Mutating a nanobody against Helicobacter pylori sortase

The target is sortase from Helicobacter pylori: MEGSLWVVLQAWQCFGGLVAGPALAILGAMSADEMEEKLEKAKAYHSQVEKAVKKADAIIDQFQAIEKMAKLFTRQIAKFDVLLFSLSQDSIATMKKHNYNHSLYSQEKRDQLCVTVSTLMTLSAFLKMPIIDKDQKLQEKAKRALEIMVGQMDSLESGHYDVEMIQSRQKDLENL

The starting nanobody, numbered sequentially along the chain: EVQLVESGGGLVQAGGSLRLSCVASGIDLDFSSNAWYRQPPGNERDWVATIELSSTFYADSVKGRFTVSRDNAKNTLYLQMNSLEPEDTATYYCWDGLNRIWGQGTLVTVSS

Folding the sequences together gives this model.
Amino acid sequence: MEGSLWVVLQAWQCFGGLVAGPALAILGAMSADEMEEKLEKAKAYHSQVEKAVKKADAIIDQFQAIEKMAKLFTRQIAKFDVLLFSLSQDSIATMKKHNYNHSLYSQEKRDQLCVTVSTLMTLSAFLKMPIIDKDQKLQEKAKRALEIMVGQMDSLESGHYDVEMIQSRQKDLENL
Amino acid sequence: EVQLVESGGGLVQAGGSLRLSCVASGIDLDFSSNAWYRQPPGNERDWVATIELSSTFYADSVKGRFTVSRDNAKNTLYLQMNSLEPEDTATYYCWDGLNRIWGQGTLVTVSS
Repeated sequence: MEGSLWVVLQAWQCFGGLVAGPALAILGAMSADEMEEKLEKAKAYHSQVEKAVKKADAIIDQFQAIEKMAKLFTRQIAKFDVLLFSLSQDSIATMKKHNYNHSLYSQEKRDQLCVTVSTLMTLSAFLKMPIIDKDQKLQEKAKRALEIMVGQMDSLESGHYDVEMIQSRQKDLENL
Repeated sequence: EVQLVESGGGLVQAGGSLRLSCVASGIDLDFSSNAWYRQPPGNERDWVATIELSSTFYADSVKGRFTVSRDNAKNTLYLQMNSLEPEDTATYYCWDGLNRIWGQGTLVTVSS
């Protein structure tokens, strides 16, 4: 192994630092002290590269989470639009049947109207939720908002809900 | 591979208890709405319980008897079933709402 620091640095750059490849093509006139100094600088550079890679990986993870979140938001909004249209049509039919006299509605129809209004409020709050903060990082509360919306959509799709459940989710979303 | 694997089902006498587990792989249950469903023999799949954020929700037929919980560190959803009745006999399925996936199911049989 005949090497200068240049060969060690080339091996490091080509193979991801000091763990790669054999060292050293030239035993130059460089003193042992000069060689040790250059090695310590190479170690410091390697440490800085490792830090940069970890930081880049963290940024990539954040962008992947944002992309996934944006796709899920879009899917939930599209599904919500369909369900909300159906709920609204039923609510309008109920109001027209009773000439908009709320005192004539059955408890079941009052509950349905309450679910429709609470769902509209939930959707409005969800649409206003910023996904990233001013530091361009994925917000914890955006993740929690999506969690609530997923649960709301599952309940509406399955038909297994009551007014208290729907209003609980609206309240939870508003308090983020 | 992304999957949910249920376990803990079996045969139990009426009045007994079972604890079901659902271990998630390839996804995180944190930040999702997770649920248990059950399918009685010859019937449609019915909702049992949901856990999301800090809230739990239960079907009327299981309120007070069943408890859903989630251990995010172990990435596992649980269903504690107490005071079991023969009508609780079903295949129980784990559901993850964020990724919209089902588990394979675990059979619970409650004898009279």

All structures and binding changes here are predictions from a computational model that scores interfaces, and none is measured.

1. Problem: The starting nanobody is the first baseline. How does it respond to p.Ser33Thr in CDR1 together with p.Leu98Ile in CDR3? Solution: Computed binding goes down sharply. In the baseline, Ser33 rests against target Val150, and Leu98 against target Leu72 and Leu146. The mutant cannot be placed reliably on the target. Both new side chains branch next to the backbone, which may crowd these sites, but their effects cannot be separated.

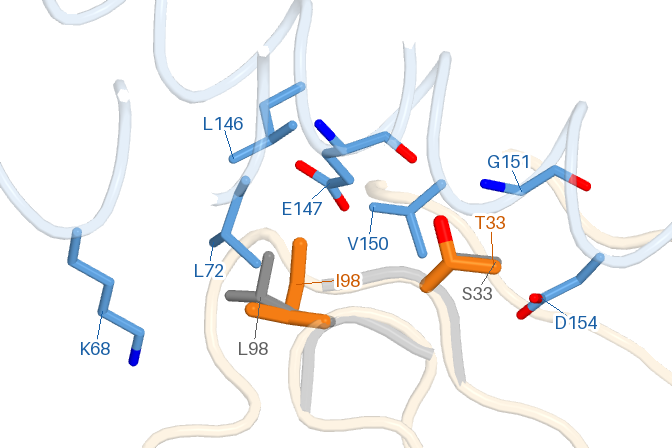
Mutations p.Ser33Thr and p.Leu98Ile near target Leu72, Leu146 and Val150, with old side chains gray, new ones orange and target residues blue. Throughout, dashed lines are the polar contacts of just the one model drawn; a bond that most other predictions lack is treated as absent in the text.

2. Problem: What follows from p.Glu52Asn in CDR2 with p.Leu98Asp? Solution: This design is a far poorer predicted binder, with no dependable binding geometry. Neutral asparagine cannot reproduce the salt bridge from Glu52 to target Arg169, and aspartate would put a charge beside target Leu72 and Leu146. Either could explain the loss.

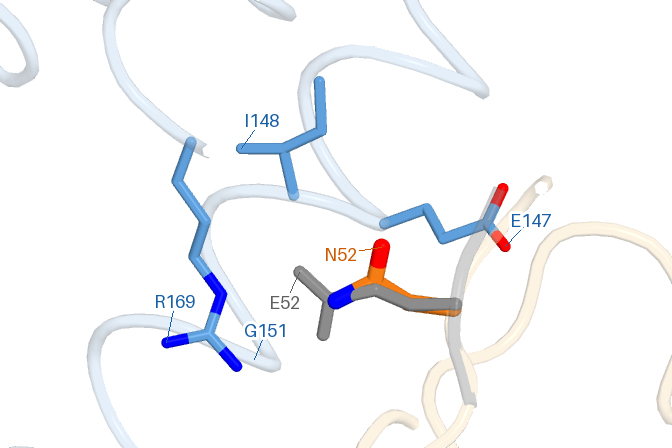
Mutation p.Glu52Asn overlaid on the baseline pose, near target Glu147 and Arg169.

3. Problem: Does predicted affinity change with p.Ser32Ile in CDR1 and p.Ser55Asn in CDR2? Solution: It decreases greatly, and the modelled complex becomes uncertain. Baseline Ser32 only grazes target Glu147, while Ser55 hydrogen-bonds to target Asp172. The larger replacements may disrupt that bond or the shape of the loops.

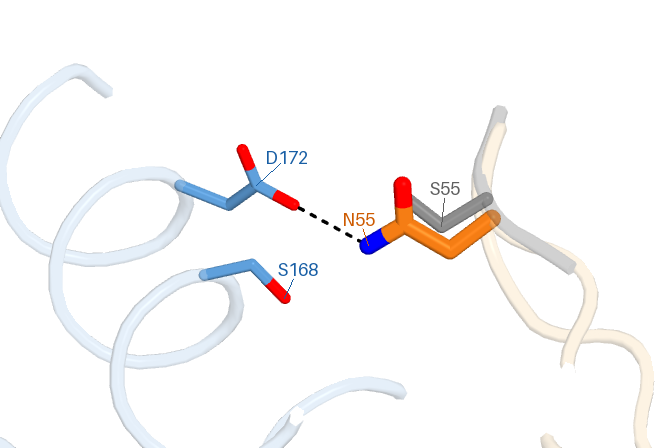
Mutation p.Ser55Asn beside target Ser168 and Asp172.

4. Problem: How does a design carrying p.Ser32His and p.Glu52Trp compare with the baseline? Solution: It is far inferior by the score, and no trustworthy arrangement emerges. Binder Glu52 lies against target Glu147 and Arg169, pairing its charge with the arginine. Tryptophan removes that charge and adds considerable bulk, a plausible cause, although His32 may contribute.

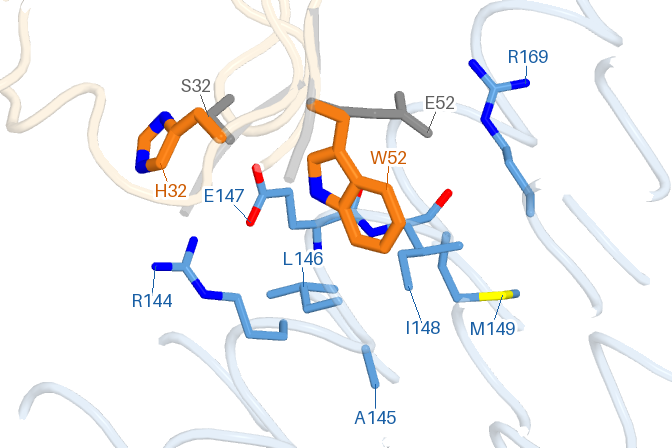
Mutations p.Ser32His and p.Glu52Trp overlaid on the baseline pose, near target Glu147, Ile148 and Arg169.

5. Problem: What is the effect of pairing p.Leu53Asn with p.Phe57Ile in CDR2? Solution: The pair is computed to be strongly unfavorable. Baseline Leu53 nestles among target Arg144, Glu147, Ile148 and Asp172, and Phe57 covers target Met165 and Arg169. The mutant's position is unresolved, but a polar residue at 53 and the loss of the ring at 57 probably sacrifice useful nonpolar contact.

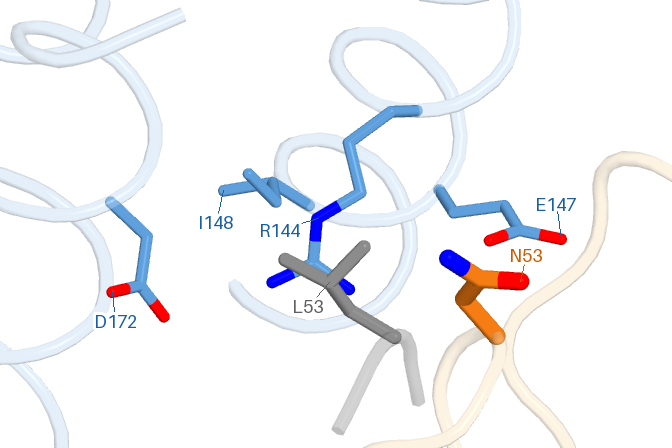
Mutation p.Leu53Asn among target Arg144, Glu147, Ile148 and Asp172.

6. Problem: What does p.Trp95Phe in CDR3 do on its own? Solution: Computed binding goes down. Trp95 both touches target Asp154 and hydrogen-bonds to it. Phenylalanine keeps the contact but has no ring NH to donate, which suggests that the hydrogen bond matters here in addition to aromatic bulk.

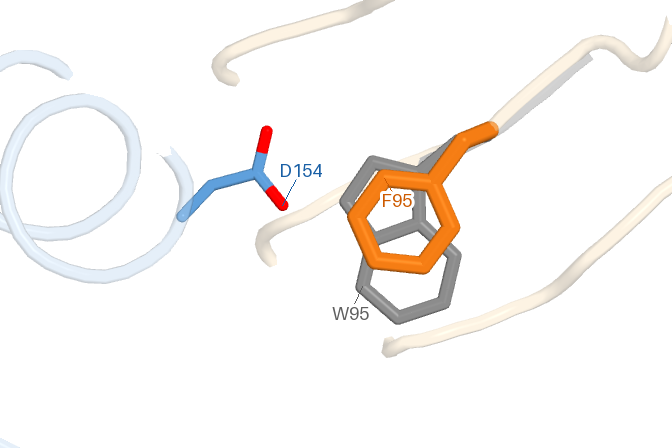
Mutation p.Trp95Phe next to target Asp154.

7. Problem: How does the nanobody fare with p.Phe31Leu in CDR1 and p.Phe57Tyr? Solution: Predicted affinity is about the same, so the baseline stays. Phe31 touches target Glu140, Lys143 and Arg144, whereas leucine retains only Lys143. Tyr57 meets target Met165 and Arg169 as phenylalanine does. The mutations may each be neutral, or they may offset one another.

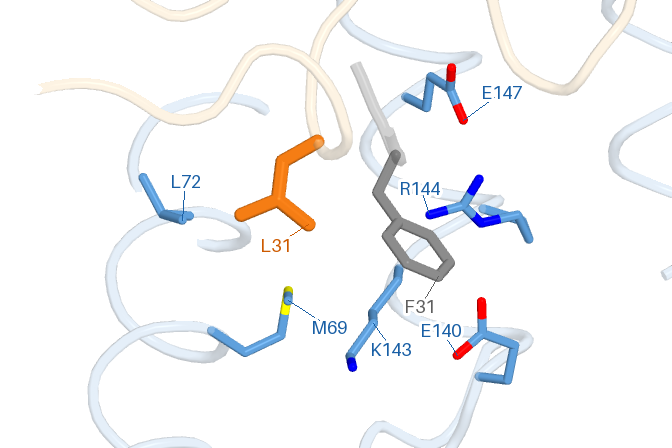
Mutation p.Phe31Leu near target Glu140, Lys143 and Arg144.

8. Problem: What happens when p.Ser55Tyr is the only mutation? Solution: The result is a much poorer predicted binder, for which no convincing complex is found. The small serine hydrogen-bonds to target Asp172. Tyrosine also has a hydroxyl, but carries it at the far end of a rigid ring that probably does not fit the same space.

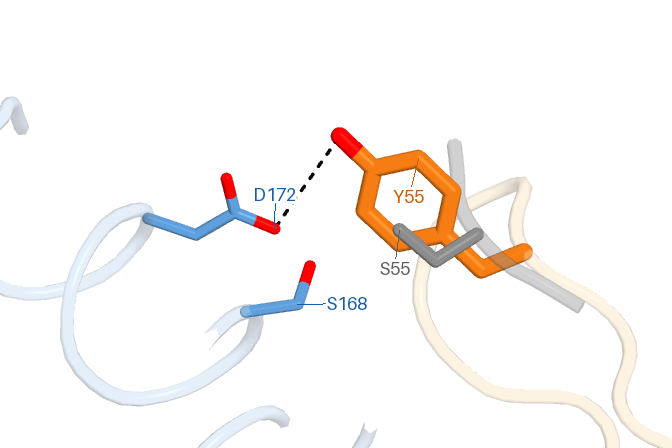
Mutation p.Ser55Tyr beside target Ser168 and Asp172.

9. Problem: What comes of combining p.Asp28Glu in CDR1 with p.Leu53Phe? Solution: Computed binding goes up, and this design becomes the baseline. Phe53 keeps the backbone hydrogen bond to target Glu147 and the contacts with target Arg144, Ile148 and Asp172, while trading its packing against Glu147 for target Leu176. Binder residue 28 has no lasting contact in either form. The ring's reach to a further hydrophobic residue is therefore the likelier cause, though it is not tested alone.

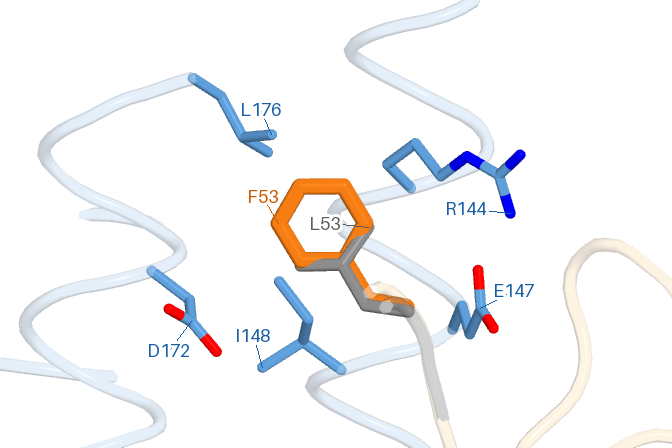
Mutation p.Leu53Phe among target Arg144, Ile148, Asp172 and Leu176.

10. Problem: How do p.Ser32Ala and p.Ser55Lys affect this baseline? Solution: Predicted affinity decreases. Ala32, like serine, only brushes target Glu147. Lys55 forms a salt bridge with target Asp172 and a hydrogen bond to target Ser168, but binder Phe53 loses target Ile148 and binder Phe31 loses target Glu140. Accommodating the long lysine may shift the loops, costing more in packing than the new polar contacts return.

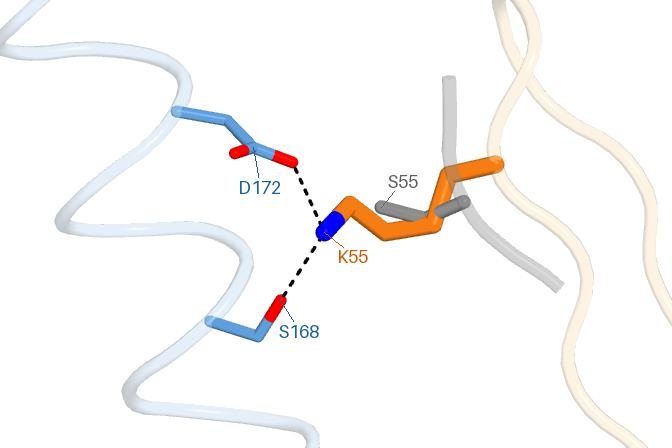
Mutation p.Ser55Lys with target Ser168 and Asp172.

11. Problem: What does p.Phe31Leu do alone, now that Glu28 and Phe53 are present? Solution: The design is superior by the score and becomes the baseline. Leu31 keeps target Lys143 while giving up Glu140 and Arg144. Elsewhere, binder Asp30 gains a backbone hydrogen bond to target Arg144, binder Leu98 reaches target Val150, and binder Arg70 no longer lies near the like charge of Arg144, although binder Phe57 loses target Ser168. The smaller side chain seems to let the interface settle. The neutral result of design 7 could reflect its Tyr57 or its different background.

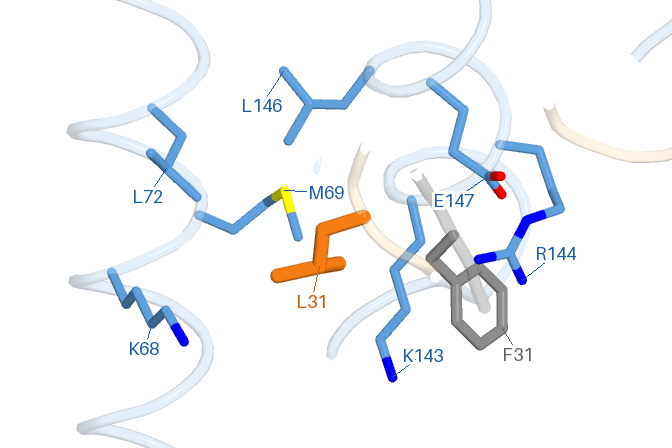
Mutation p.Phe31Leu near target Lys143, Arg144 and Leu146.

12. Problem: Does p.Gly97Ala in CDR3 alter computed binding? Solution: It stays essentially level, and the mutation is not kept. Glycine skims target Val150 and Asp154, while alanine makes firmer contact with Asp154 and binder Tyr37 meets target His160. These gains may be cancelled as binder Glu52 loses its packing against target Arg169 and binder Leu98 loses a backbone hydrogen bond to target Arg75.

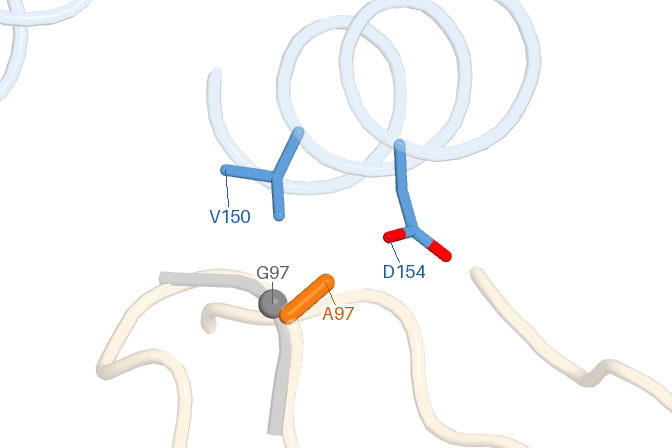
Mutation p.Gly97Ala beside target Val150 and Asp154.

13. Problem: What results from p.Phe53Leu together with p.Arg100Lys in CDR3? Solution: Predicted affinity decreases steeply. Leu53 retains target Arg144 and the backbone bond to target Glu147 but loses target Ile148 and Leu176. Lys100 keeps the salt bridge to target Glu157, adds one to target Asp154 and remains near the like charge of target Lys79. The lost hydrophobic contact looks the more likely cause, but a cost from lysine cannot be excluded.

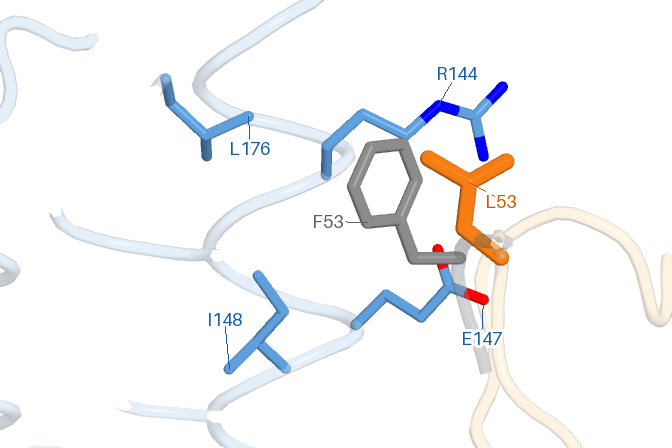
Mutation p.Phe53Leu among target Arg144, Glu147, Ile148 and Leu176.

14. Problem: How does p.Asp30Glu in CDR1 compare with the baseline? Solution: The two are about equal by the score, so Asp30 stays. Glutamate replaces the backbone hydrogen bond to target Arg144 with a salt bridge, but it also approaches the negative target Glu140, and binder Leu98 loses its backbone bond to target Arg75. The gains and losses appear to balance.

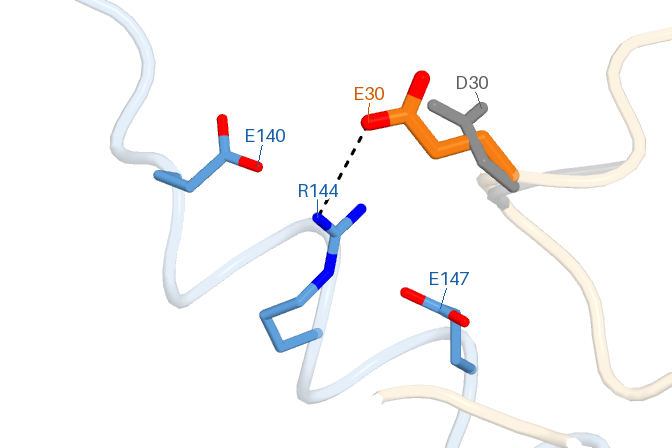
Mutation p.Asp30Glu near target Glu140, Arg144 and Glu147.

15. Problem: What if p.Asp30Arg reverses the charge at that position? Solution: The mutation is computed to be unfavorable. The backbone hydrogen bond to target Arg144 survives, but the new positive side chain sits close to target Lys143. Repulsion is a reasonable inference, consistent with both acidic residues being tolerated here.

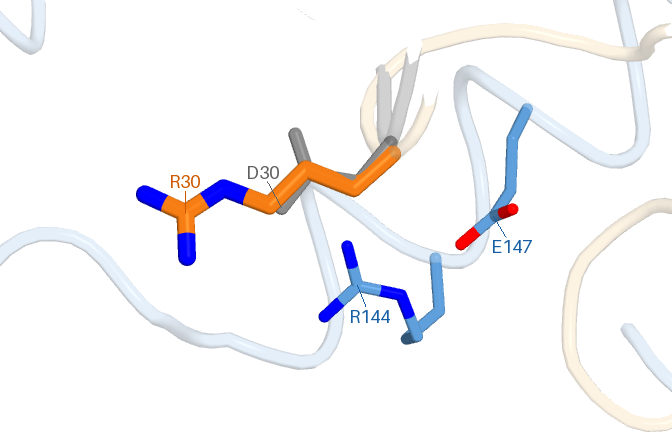
Mutation p.Asp30Arg beside target Arg144 and Glu147.

16. Problem: Where do p.Ser33Asn and p.Phe53Lys take computed binding? Solution: It goes down a long way, and the nanobody has no reliable placement. Lysine would bring a positive charge to a site formed by target Ile148, Leu176 and the already positive Arg144. Asparagine may also be too large where Ser33 meets target Val150, so neither mutation can be singled out.

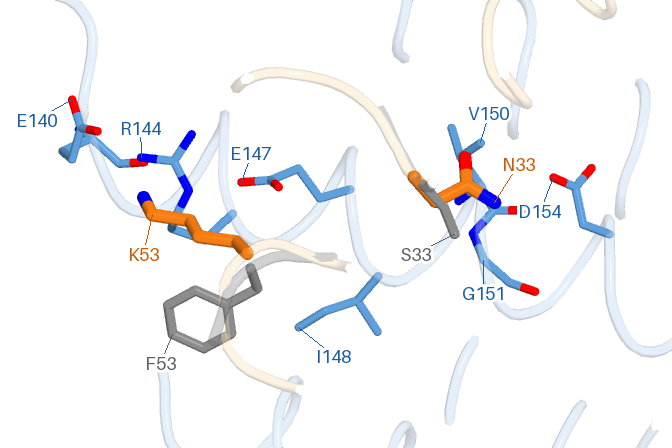
Mutations p.Ser33Asn and p.Phe53Lys overlaid on the baseline pose, near target Arg144, Ile148 and Val150.

17. Problem: How does a design with p.Asp30Pro and p.Leu31Thr perform? Solution: It is a far poorer predicted binder. Pro30 loses the backbone hydrogen bond to target Arg144 and makes only glancing contacts, while Thr31 still touches target Lys143. Binder Ser55 and Phe57 pick up target Ser168, and Phe57 leaves target Arg169. Proline lacks a backbone NH and restricts loop shape, which could explain the loss, though threonine may share responsibility.

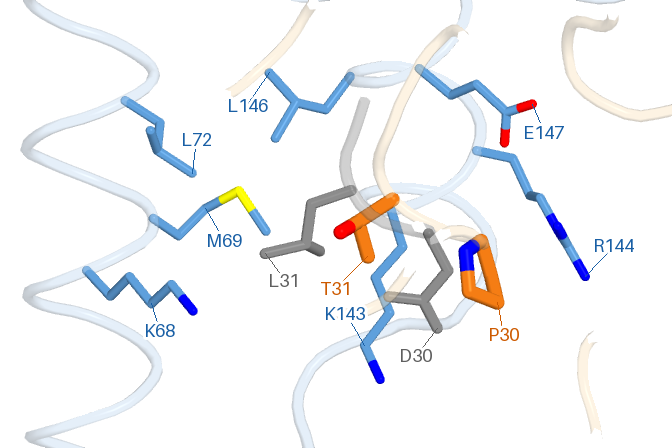
Mutations p.Asp30Pro and p.Leu31Thr near target Lys143, Arg144 and Glu147.

18. Problem: What does adding a hydroxyl through p.Phe53Tyr do? Solution: Predicted affinity is roughly unchanged, and Phe53 is retained. Tyrosine preserves the contacts with target Arg144, Ile148 and Leu176 and the backbone bond to target Glu147. It also touches target Asp172, which Phe53 in the present baseline does not. The aromatic ring appears to be what counts, with little added by the hydroxyl.

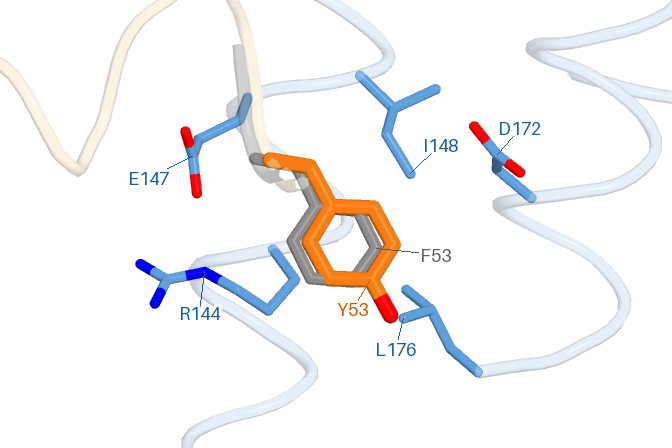
Mutation p.Phe53Tyr among target Arg144, Ile148, Asp172 and Leu176.

The best design overall is design 11, which carries p.Asp28Glu, p.Phe31Leu and p.Leu53Phe. It is a far better predicted binder than the starting nanobody, and its interface is modelled with moderate confidence.

Its sequence: EVQLVESGGGLVQAGGSLRLSCVASGIELDLSSNAWYRQPPGNERDWVATIEFSSTFYADSVKGRFTVSRDNAKNTLYLQMNSLEPEDTATYYCWDGLNRIWGQGTLVTVSS

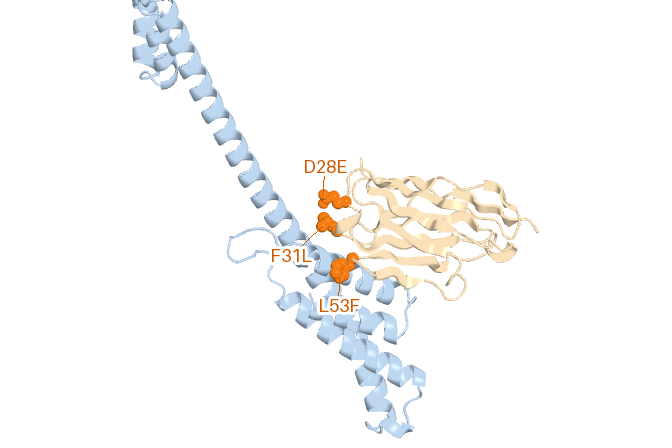
The whole final complex, with the target pale blue, the binder pale orange and the side chains changed by p.Asp28Glu, p.Phe31Leu and p.Leu53Phe as orange spheres.

Against this largely helical site, the predictions favor an aromatic ring, phenylalanine or tyrosine, at binder position 53 to reach target Ile148 and Leu176. Alongside Phe53, they prefer leucine to phenylalanine at binder position 31. They also favor tryptophan at 95 to hydrogen-bond with target Asp154, a small serine at 55 facing target Asp172, and an acidic residue at 30 near target Lys143 and Arg144.

Paired mutations give less direct support for keeping binder Ser33 against target Val150, Glu52 against target Arg169, an aromatic residue at 57 over target Met165, and Leu98 against target Leu72 and Leu146. The modelled interface also includes binder Trp47 against target His160 and Met165, and salt bridges from binder Arg70 and Arg100 to target Glu147 and Glu157 respectively, none of them tested alone.

The predictions disfavor tyrosine at binder position 55, arginine at 30 and phenylalanine at 95. Less certainly, they argue against proline at 30, larger residues at 33, loss of the charge at 52, and strongly polar or charged side chains at 53 and 98. They give no reason to pursue an extra salt bridge at the expense of existing packing or backbone hydrogen bonds.